Biochemist: The target is the nucleoid-associated protein BWX88_04205 from Planctomycetota.

Target sequence: MFGDIGKMLKMAGQLKTKLPEVRQRIQSSQFTGQSAGGRVRAVVNGKLGLETLEIQPELLAELSADGSLDASLLGDLLKVAISDGQQQAADAMQQAMMELTGGMKLPGMDGLF

Starting binder: MIKIKISEPIDPDEIVVMERDGEIYIRLGKIVVESELEGSSKAGPLTPEMREAFEKARKEQEQ

This is the structural model for those sequences.
């Protein structure tokens, strides 16, 4: 625990200035999730939305080998790829906040996100 | 390749895929992507008729 309240107040002021910049950096970043050995690729942004979704034609052919598409399996592969990208985005935000704060909890910080 | 921008968060657990008449339909929340197996795709809003079709497909896939 810091025993110097002056240092904590200085850090809080710097966080107020830096926090929007860090949030914007992560939110405008892209994260690529994948499944099926890379044959499904989902680019997710830092707001957890989807930028692109790519499915290799070879995978679609494989999932249709019995005459009709295995839609349930394709759906599962899409869920995995998108979840993978979203987890990377969440981890990046958490890492950036941890680096910004040095792992410390500051008064009023919860309202700054 | 499907290029869609959805700025709100997507819930992966609400993704449903179905195939109809050789075309693939993917529900991504309020947006449906239609893709031919041979490569072209287009996107549009989820209609009430499509919502019913996706709910039926989800139930059948859970069996």

Structural biologist: Every structure and binding effect here is a model's prediction, a presumably reasonable guess rather than a measurement.

Biochemist: Take I4V, I6V and I15V in the binder. Ile4 and Ile6 make backbone hydrogen bonds with target Glu51 and Leu50, and Ile15 rests on target Leu78 and Lys79. Which way does binding move?

Structural biologist: Predicted binding hardly moves, so the starting design remains the baseline. Val4 loses its hydrogen bond, while Val6 and Val15 keep their partners. Valine is isoleucine minus one carbon, similarly branched and hydrophobic, which may explain the tolerance.

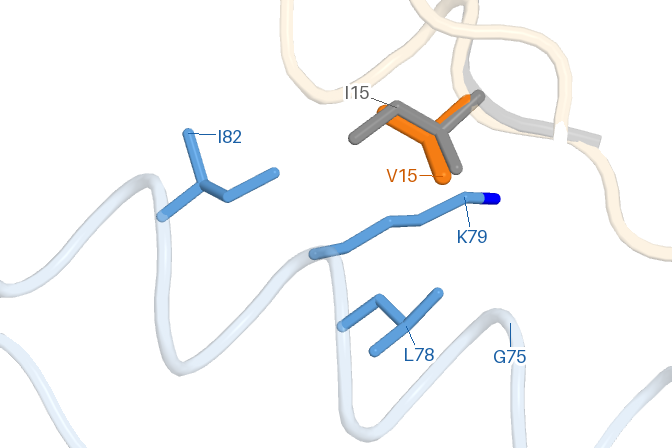
I15V beside target Gly75, Leu78, Lys79 and Ile82, with the old side chain gray, the new one orange and target residues blue. Each close-up shows one of several predicted models, with close polar atoms joined by dashes; only those that persist from model to model count as bonds in the text.

Biochemist: Next come M1N, I15Q and L28M. Met1 lies against target Glu54, Ile15 against Leu78 and Lys79, and Leu28 grazes Leu50 and Ile82. Would these impair recognition?

Structural biologist: Yes, predicted recognition is severely impaired, and the model cannot place the binder reliably. A polar glutamine against the target's oily Leu78 is a plausible cause, though the other mutations may contribute.

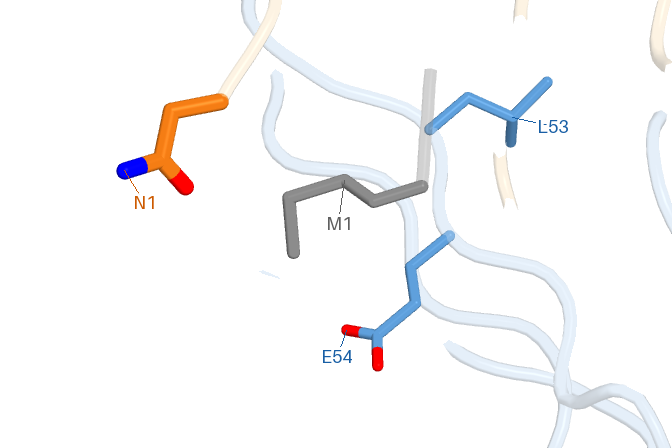
M1N, overlaid on the baseline pose, near target Leu53 and Glu54.

Biochemist: Do K3V, E19I and Q61H strengthen binding? Lys3 brushes target Glu51 and Thr52, Glu19 contacts Leu69 and hydrogen-bonds to its backbone, and Gln61, in the binder's helix, rests on Ser72.

Structural biologist: No, predicted binding gets weaker. Val3 and His61 keep the same neighbors. Ile19 touches target Leu69 and Ala71, but its side chain cannot hydrogen-bond, and binder Ile15 loses Leu78. The extra hydrophobic contact perhaps fails to repay those losses.

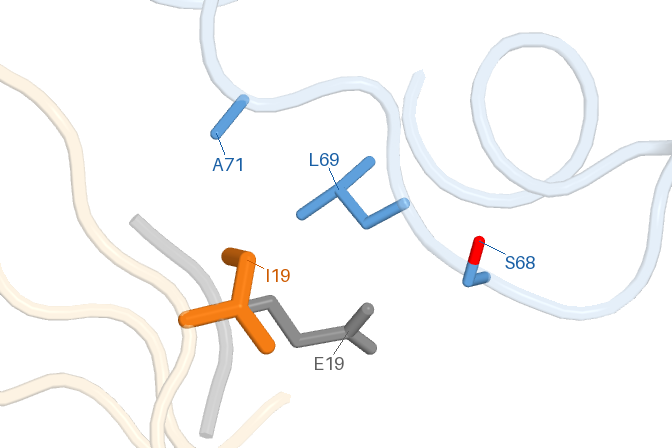
E19I with target Ser68, Leu69 and Ala71.

Biochemist: Is binding impaired by K3R and V17Q? Lys3 has only those light contacts, while Val17, on the binder's second strand, sits against target Ala71, Leu74 and Gly75.

Structural biologist: Yes, heavily in the prediction, with no trustworthy pose. Arginine preserves the charge at position 3, so I suspect Gln17, which brings a longer, polar side chain to a close-fitting nonpolar patch of target helix.

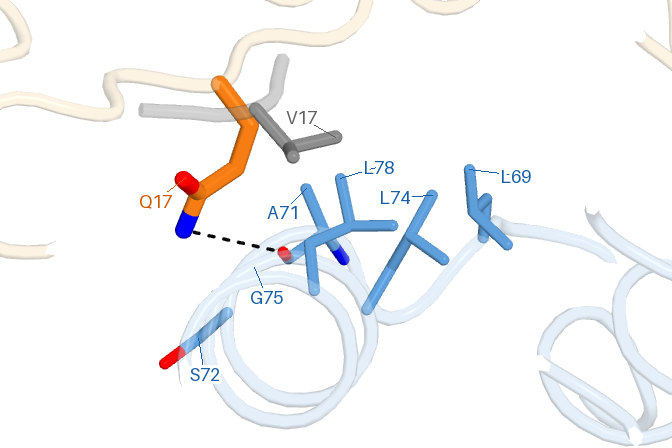
V17Q among target Leu69, Ala71, Ser72, Leu74, Gly75 and Leu78.

Biochemist: What do I15V, E19R and Q61M do to the interaction? The original residues meet target Leu78 and Lys79, Leu69, and Ser72, respectively.

Structural biologist: They are predicted to loosen it. Val15 keeps its partners, and Met61 adds target Ala71. Arg19 hydrogen-bonds to the backbone of target Gly67 instead of Leu69. Since I15V was tolerated earlier, suspicion falls on the other two, perhaps on arginine being too long to engage Leu69.

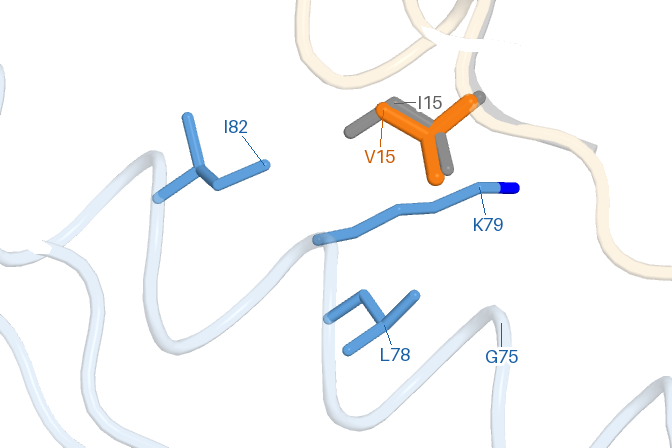
I15V with target Gly75, Leu78, Lys79 and Ile82.

Biochemist: Do E8V, P12A and I26L improve on the baseline? Glu8 skims target Leu48 and Gly49, Pro12 nestles against Lys79, Ser83 and Gln86, and Ile26, on the binder's third strand, meets Leu78.

Structural biologist: No, predicted binding declines sharply, and the pose becomes uncertain. Proline both stiffens its loop and offers a ring for packing, so alanine may cost twice. Leucine's different branching could also disturb the fit at position 26.

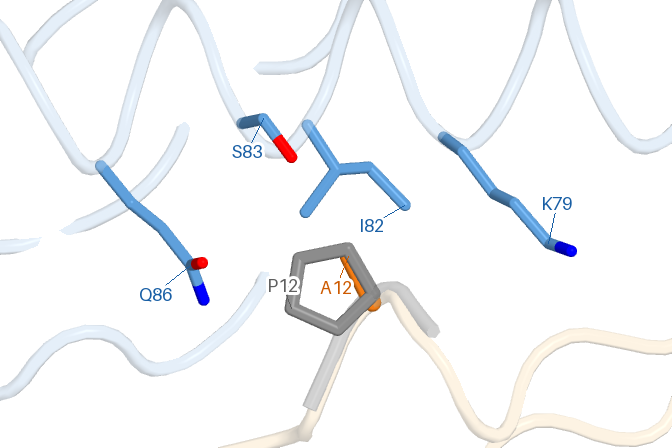
P12A facing target Lys79, Ile82, Ser83 and Gln86.

Biochemist: Which direction for V17L, E19G and L28Q? Val17 covers target Ala71, Leu74 and Gly75, Glu19 holds Leu69, and Leu28 lies loosely by Leu50 and Ile82.

Structural biologist: Steeply downward in the model, without a dependable pose. Leucine may be too bulky at position 17, glycine removes a hydrogen-bonding side chain, and glutamine puts polarity near hydrophobic residues. Any of these could be responsible.

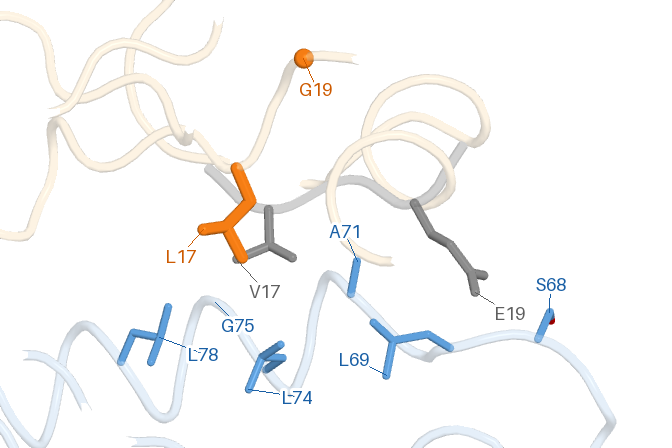
V17L and E19G with target Ser68, Leu69, Ala71, Leu74, Gly75 and Leu78.

Biochemist: Suppose I say I6V, E8I and I24F impair recognition. Ile6 pairs with target Leu50's backbone, Glu8 skims Leu48 and Gly49, and Ile24 leans on Leu60 and Leu69. True?

Structural biologist: True, as predicted. Yet Val6 keeps its bond, Ile8 brushes the target much as before, Phe24 additionally reaches Leu74, and binder Ile4 gains a backbone bond with Leu53. These contacts don't explain the decline.

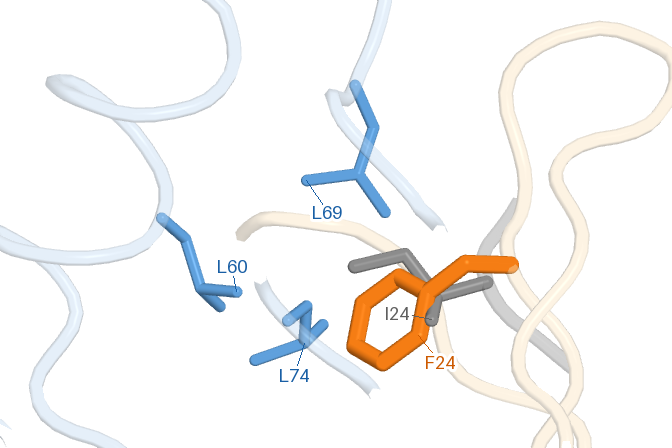
I24F beside target Leu60, Leu69 and Leu74.

Biochemist: Do I4K and Q61S strengthen binding? Ile4, on the binder's first strand, pairs with target Glu51's backbone, and Gln61 contacts Ser72.

Structural biologist: No, modelled binding weakens. Lys4 loses the backbone bond and forms no salt bridge with Glu51, while the shorter Ser61 scarcely reaches Ser72. Valine also lost that bond in a tolerated variant, so lysine's charge or the reduced contact at position 61 seems a likelier cause.

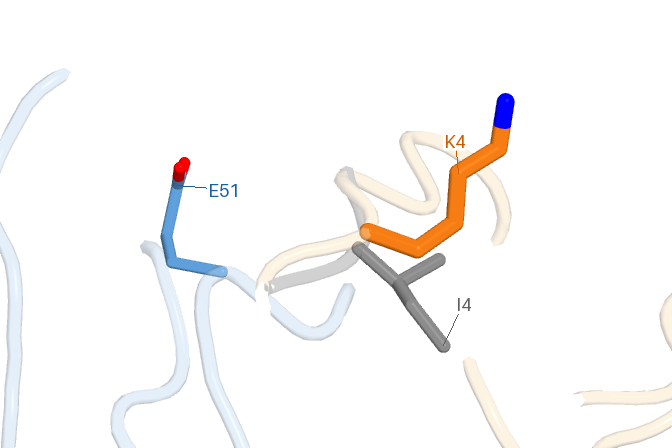
I4K next to target Glu51.

Biochemist: Is binding impaired by I4V, I6V and L37M? The isoleucines bond to the backbone of target Glu51 and Leu50, and Leu37, in a loop, has no consistent target contact.

Structural biologist: Not at all; predicted binding is enhanced, and this becomes the baseline. Val4 again only skirts the target strand, Val6 keeps its bond, and Met37 now reaches target Leu60. Methionine's flexible, nonpolar chain plausibly helps, though the earlier variant with both valines also carried I15V, so L37M isn't isolated.

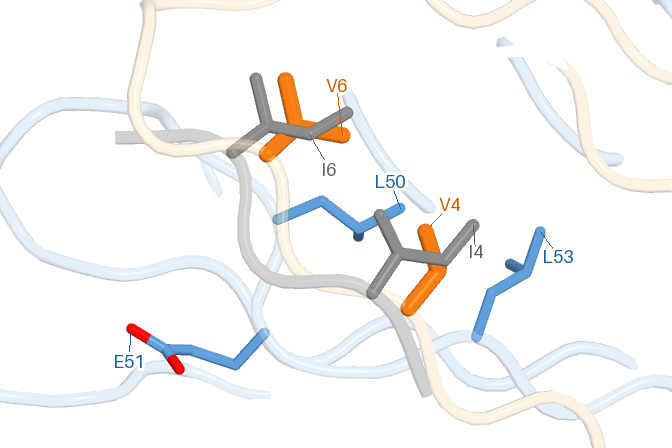
I4V and I6V along target Leu50, Glu51 and Leu53.

Biochemist: What do M1I and E8L do to the interaction? Met1 rests on target Glu54, and Glu8 lightly touches Leu48 and Gly49.

Structural biologist: They loosen it in the prediction. Both new residues keep the same neighbors, so the contacts offer no explanation. Leu8 adds hydrophobic surface without finding anything firm to pack against.

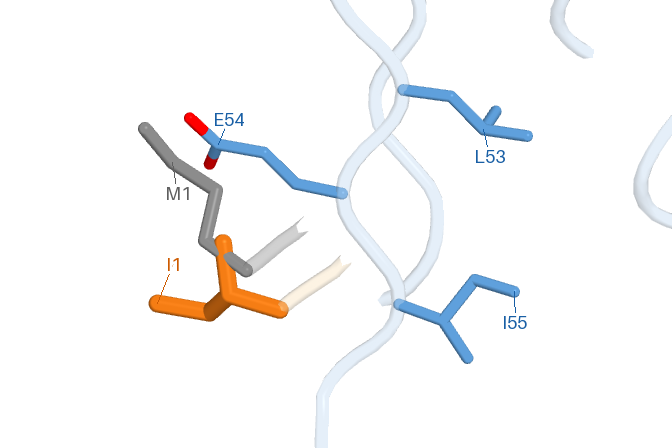
M1I near target Leu53, Glu54 and Ile55.

Biochemist: Do M1Y, I2L and E8Y improve on the baseline? Met1 and Glu8 sit as just described, and Ile2 pairs with target Leu53's backbone.

Structural biologist: No, computed binding declines. Leu2 keeps the bond and adds packing on Leu53, but Tyr1 only grazes target Glu54 and Ile55, and Tyr8 remains loosely engaged. Neither ring seems to find a pocket.

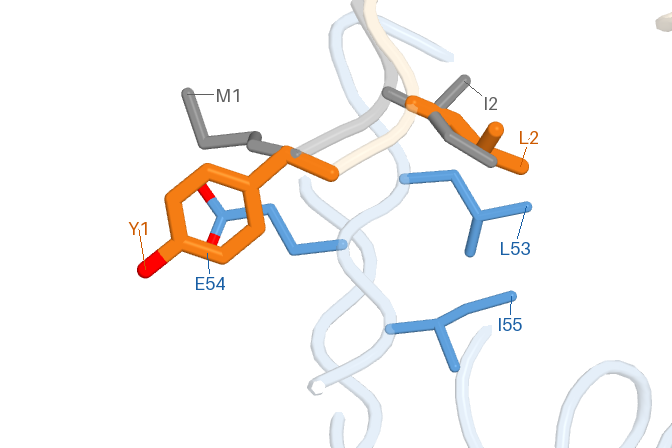
I2L and M1Y beside target Leu53, Glu54 and Ile55.

Biochemist: Which direction for P9I, D13P and L28V? Pro9 lies on target Leu48, Asp13 brushes Lys79, and Leu28 grazes Leu50 and Ile82.

Structural biologist: Far downward, the model predicts. Val28 settles on target Leu50 and Ile15 gains Ile82, but Ile9 and Pro13 make only glancing contacts. Binder Ile10 loses its backbone bond with Leu48, Pro12 loses Gln86, and Val17 loses Gly75. Moving a proline probably reshapes the loop and unsettles its neighbors.

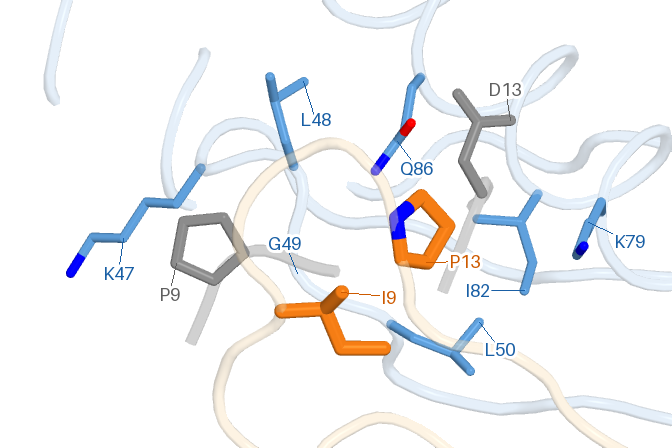
P9I and D13P with target Lys47, Leu48, Gly49, Leu50, Lys79, Ile82 and Gln86.

Biochemist: Would S7N, E19Q and S41A impair recognition? Neither serine touches the target consistently, and Glu19 contacts Leu69 and bonds to its backbone.

Structural biologist: No, predicted recognition improves, and all three join the baseline. Gln19 preserves both interactions without the charge, while Ala41 stays off the interface. Asn7 makes a backbone bond with target Leu50, which Val6 now packs against instead of bonding to. Binder Ile2 gains a backbone bond with Ile55 and contact with Leu60, while Ile10 loses its bond with Leu48. The strand pairing appears to shift, perhaps to a better fit, though no single mutation can take credit.

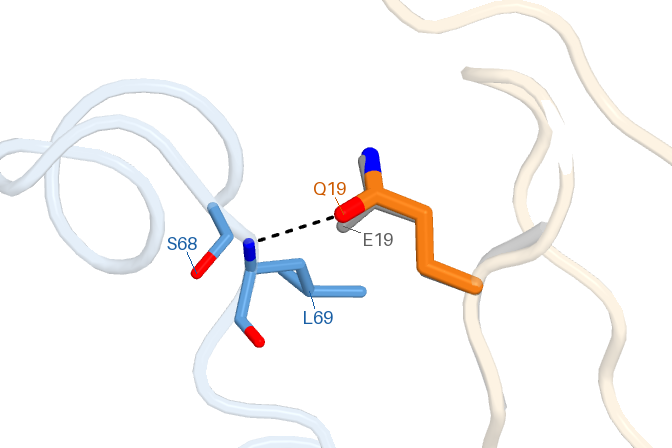
E19Q beside target Ser68 and Leu69.

Biochemist: Do I10E, Q19A and Q61N strengthen binding? Ile10 packs against target Leu50 and Ile82, with a backbone bond to Gln86. Gln19 holds Leu69, and Gln61 meets Ser72.

Structural biologist: No, predicted binding is much weaker, with no reliable placement. Glutamate would put a charge between two hydrophobic residues, which is usually costly, and alanine cannot supply the side-chain bond to Leu69. Both could matter, as could shortening position 61.

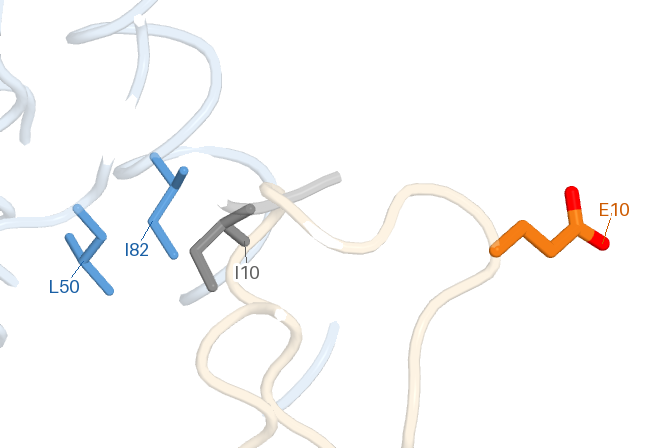
I10E, overlaid on the baseline pose, with target Leu50 and Ile82.

Biochemist: Is binding impaired by I15V and E23L? Ile15 now rests on target Leu78 alone, and Glu23, on the third strand, has no lasting target contact.

Structural biologist: No, it is predicted to be enhanced, and both carry forward. Val15 contacts target Leu78 and Lys79, while Leu23 stays clear of the target. Binder Asn7 gains a backbone bond with Glu51, Leu28 meets Leu53, and Pro12 trades Lys79 for Ile82. Earlier variants with I15V brought no gain, so the benefit may depend on the altered baseline or on an indirect effect of Leu23.

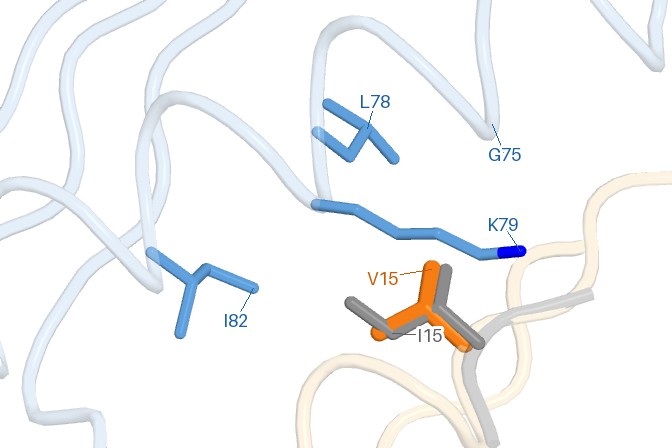
I15V against target Gly75, Leu78, Lys79 and Ile82.

Biochemist: Which design is best overall, and what does this target want?

Structural biologist: That variant, which carries I4V, I6V, S7N, I15V, E19Q, E23L, L37M and S41A. Its interface is modelled confidently, and its predicted binding is far better than the starting design's.

Final binder: MIKVKVNEPIDPDEVVVMQRDGLIYIRLGKIVVESEMEGSAKAGPLTPEMREAFEKARKEQEQ

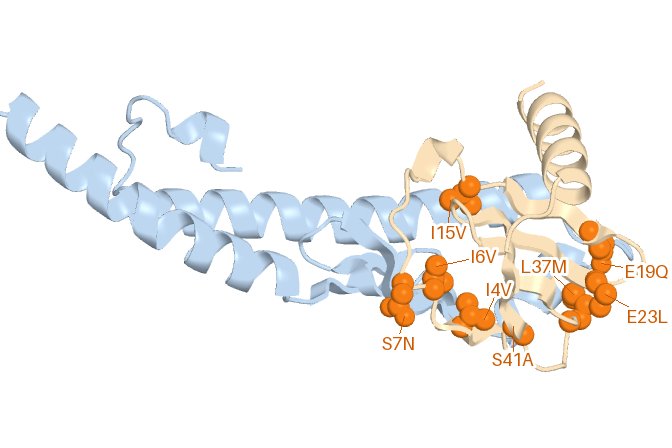
The whole final complex, target pale blue and binder pale orange, with side chains that differ from the start as orange spheres.

Structural biologist: The predictions favor backbone pairing beside a closely fitted hydrophobic surface. Binder residues 2, 4, 6, 7 and 8 pair with the target strand from Leu50 to Ile55, and Lys3 forms a salt bridge with Glu54.

For packing, they favor Ile10 on target Leu50 and Ile82, Pro12 on Ile82 and Gln86, a branched hydrophobic residue at 15 on Leu78 and Lys79, and compact Val17 on Ala71, Leu74 and Gly75. Binder Ile24 and Met37 cover target Leu60, Ile26 covers Leu78, and Leu28 covers Leu50 and Leu53. Position 19 suits a side chain that hydrogen-bonds to Leu69's backbone, such as glutamine, and Gln61 is best left against Ser72.

They disfavor polar or charged residues at binder positions 4, 10, 15, 17 and 28, extra bulk at 17 or 24, hydrophobic replacements for Glu8, and removing or moving the prolines at 9 and 12. Since every variant combines mutations, each preference is an inference.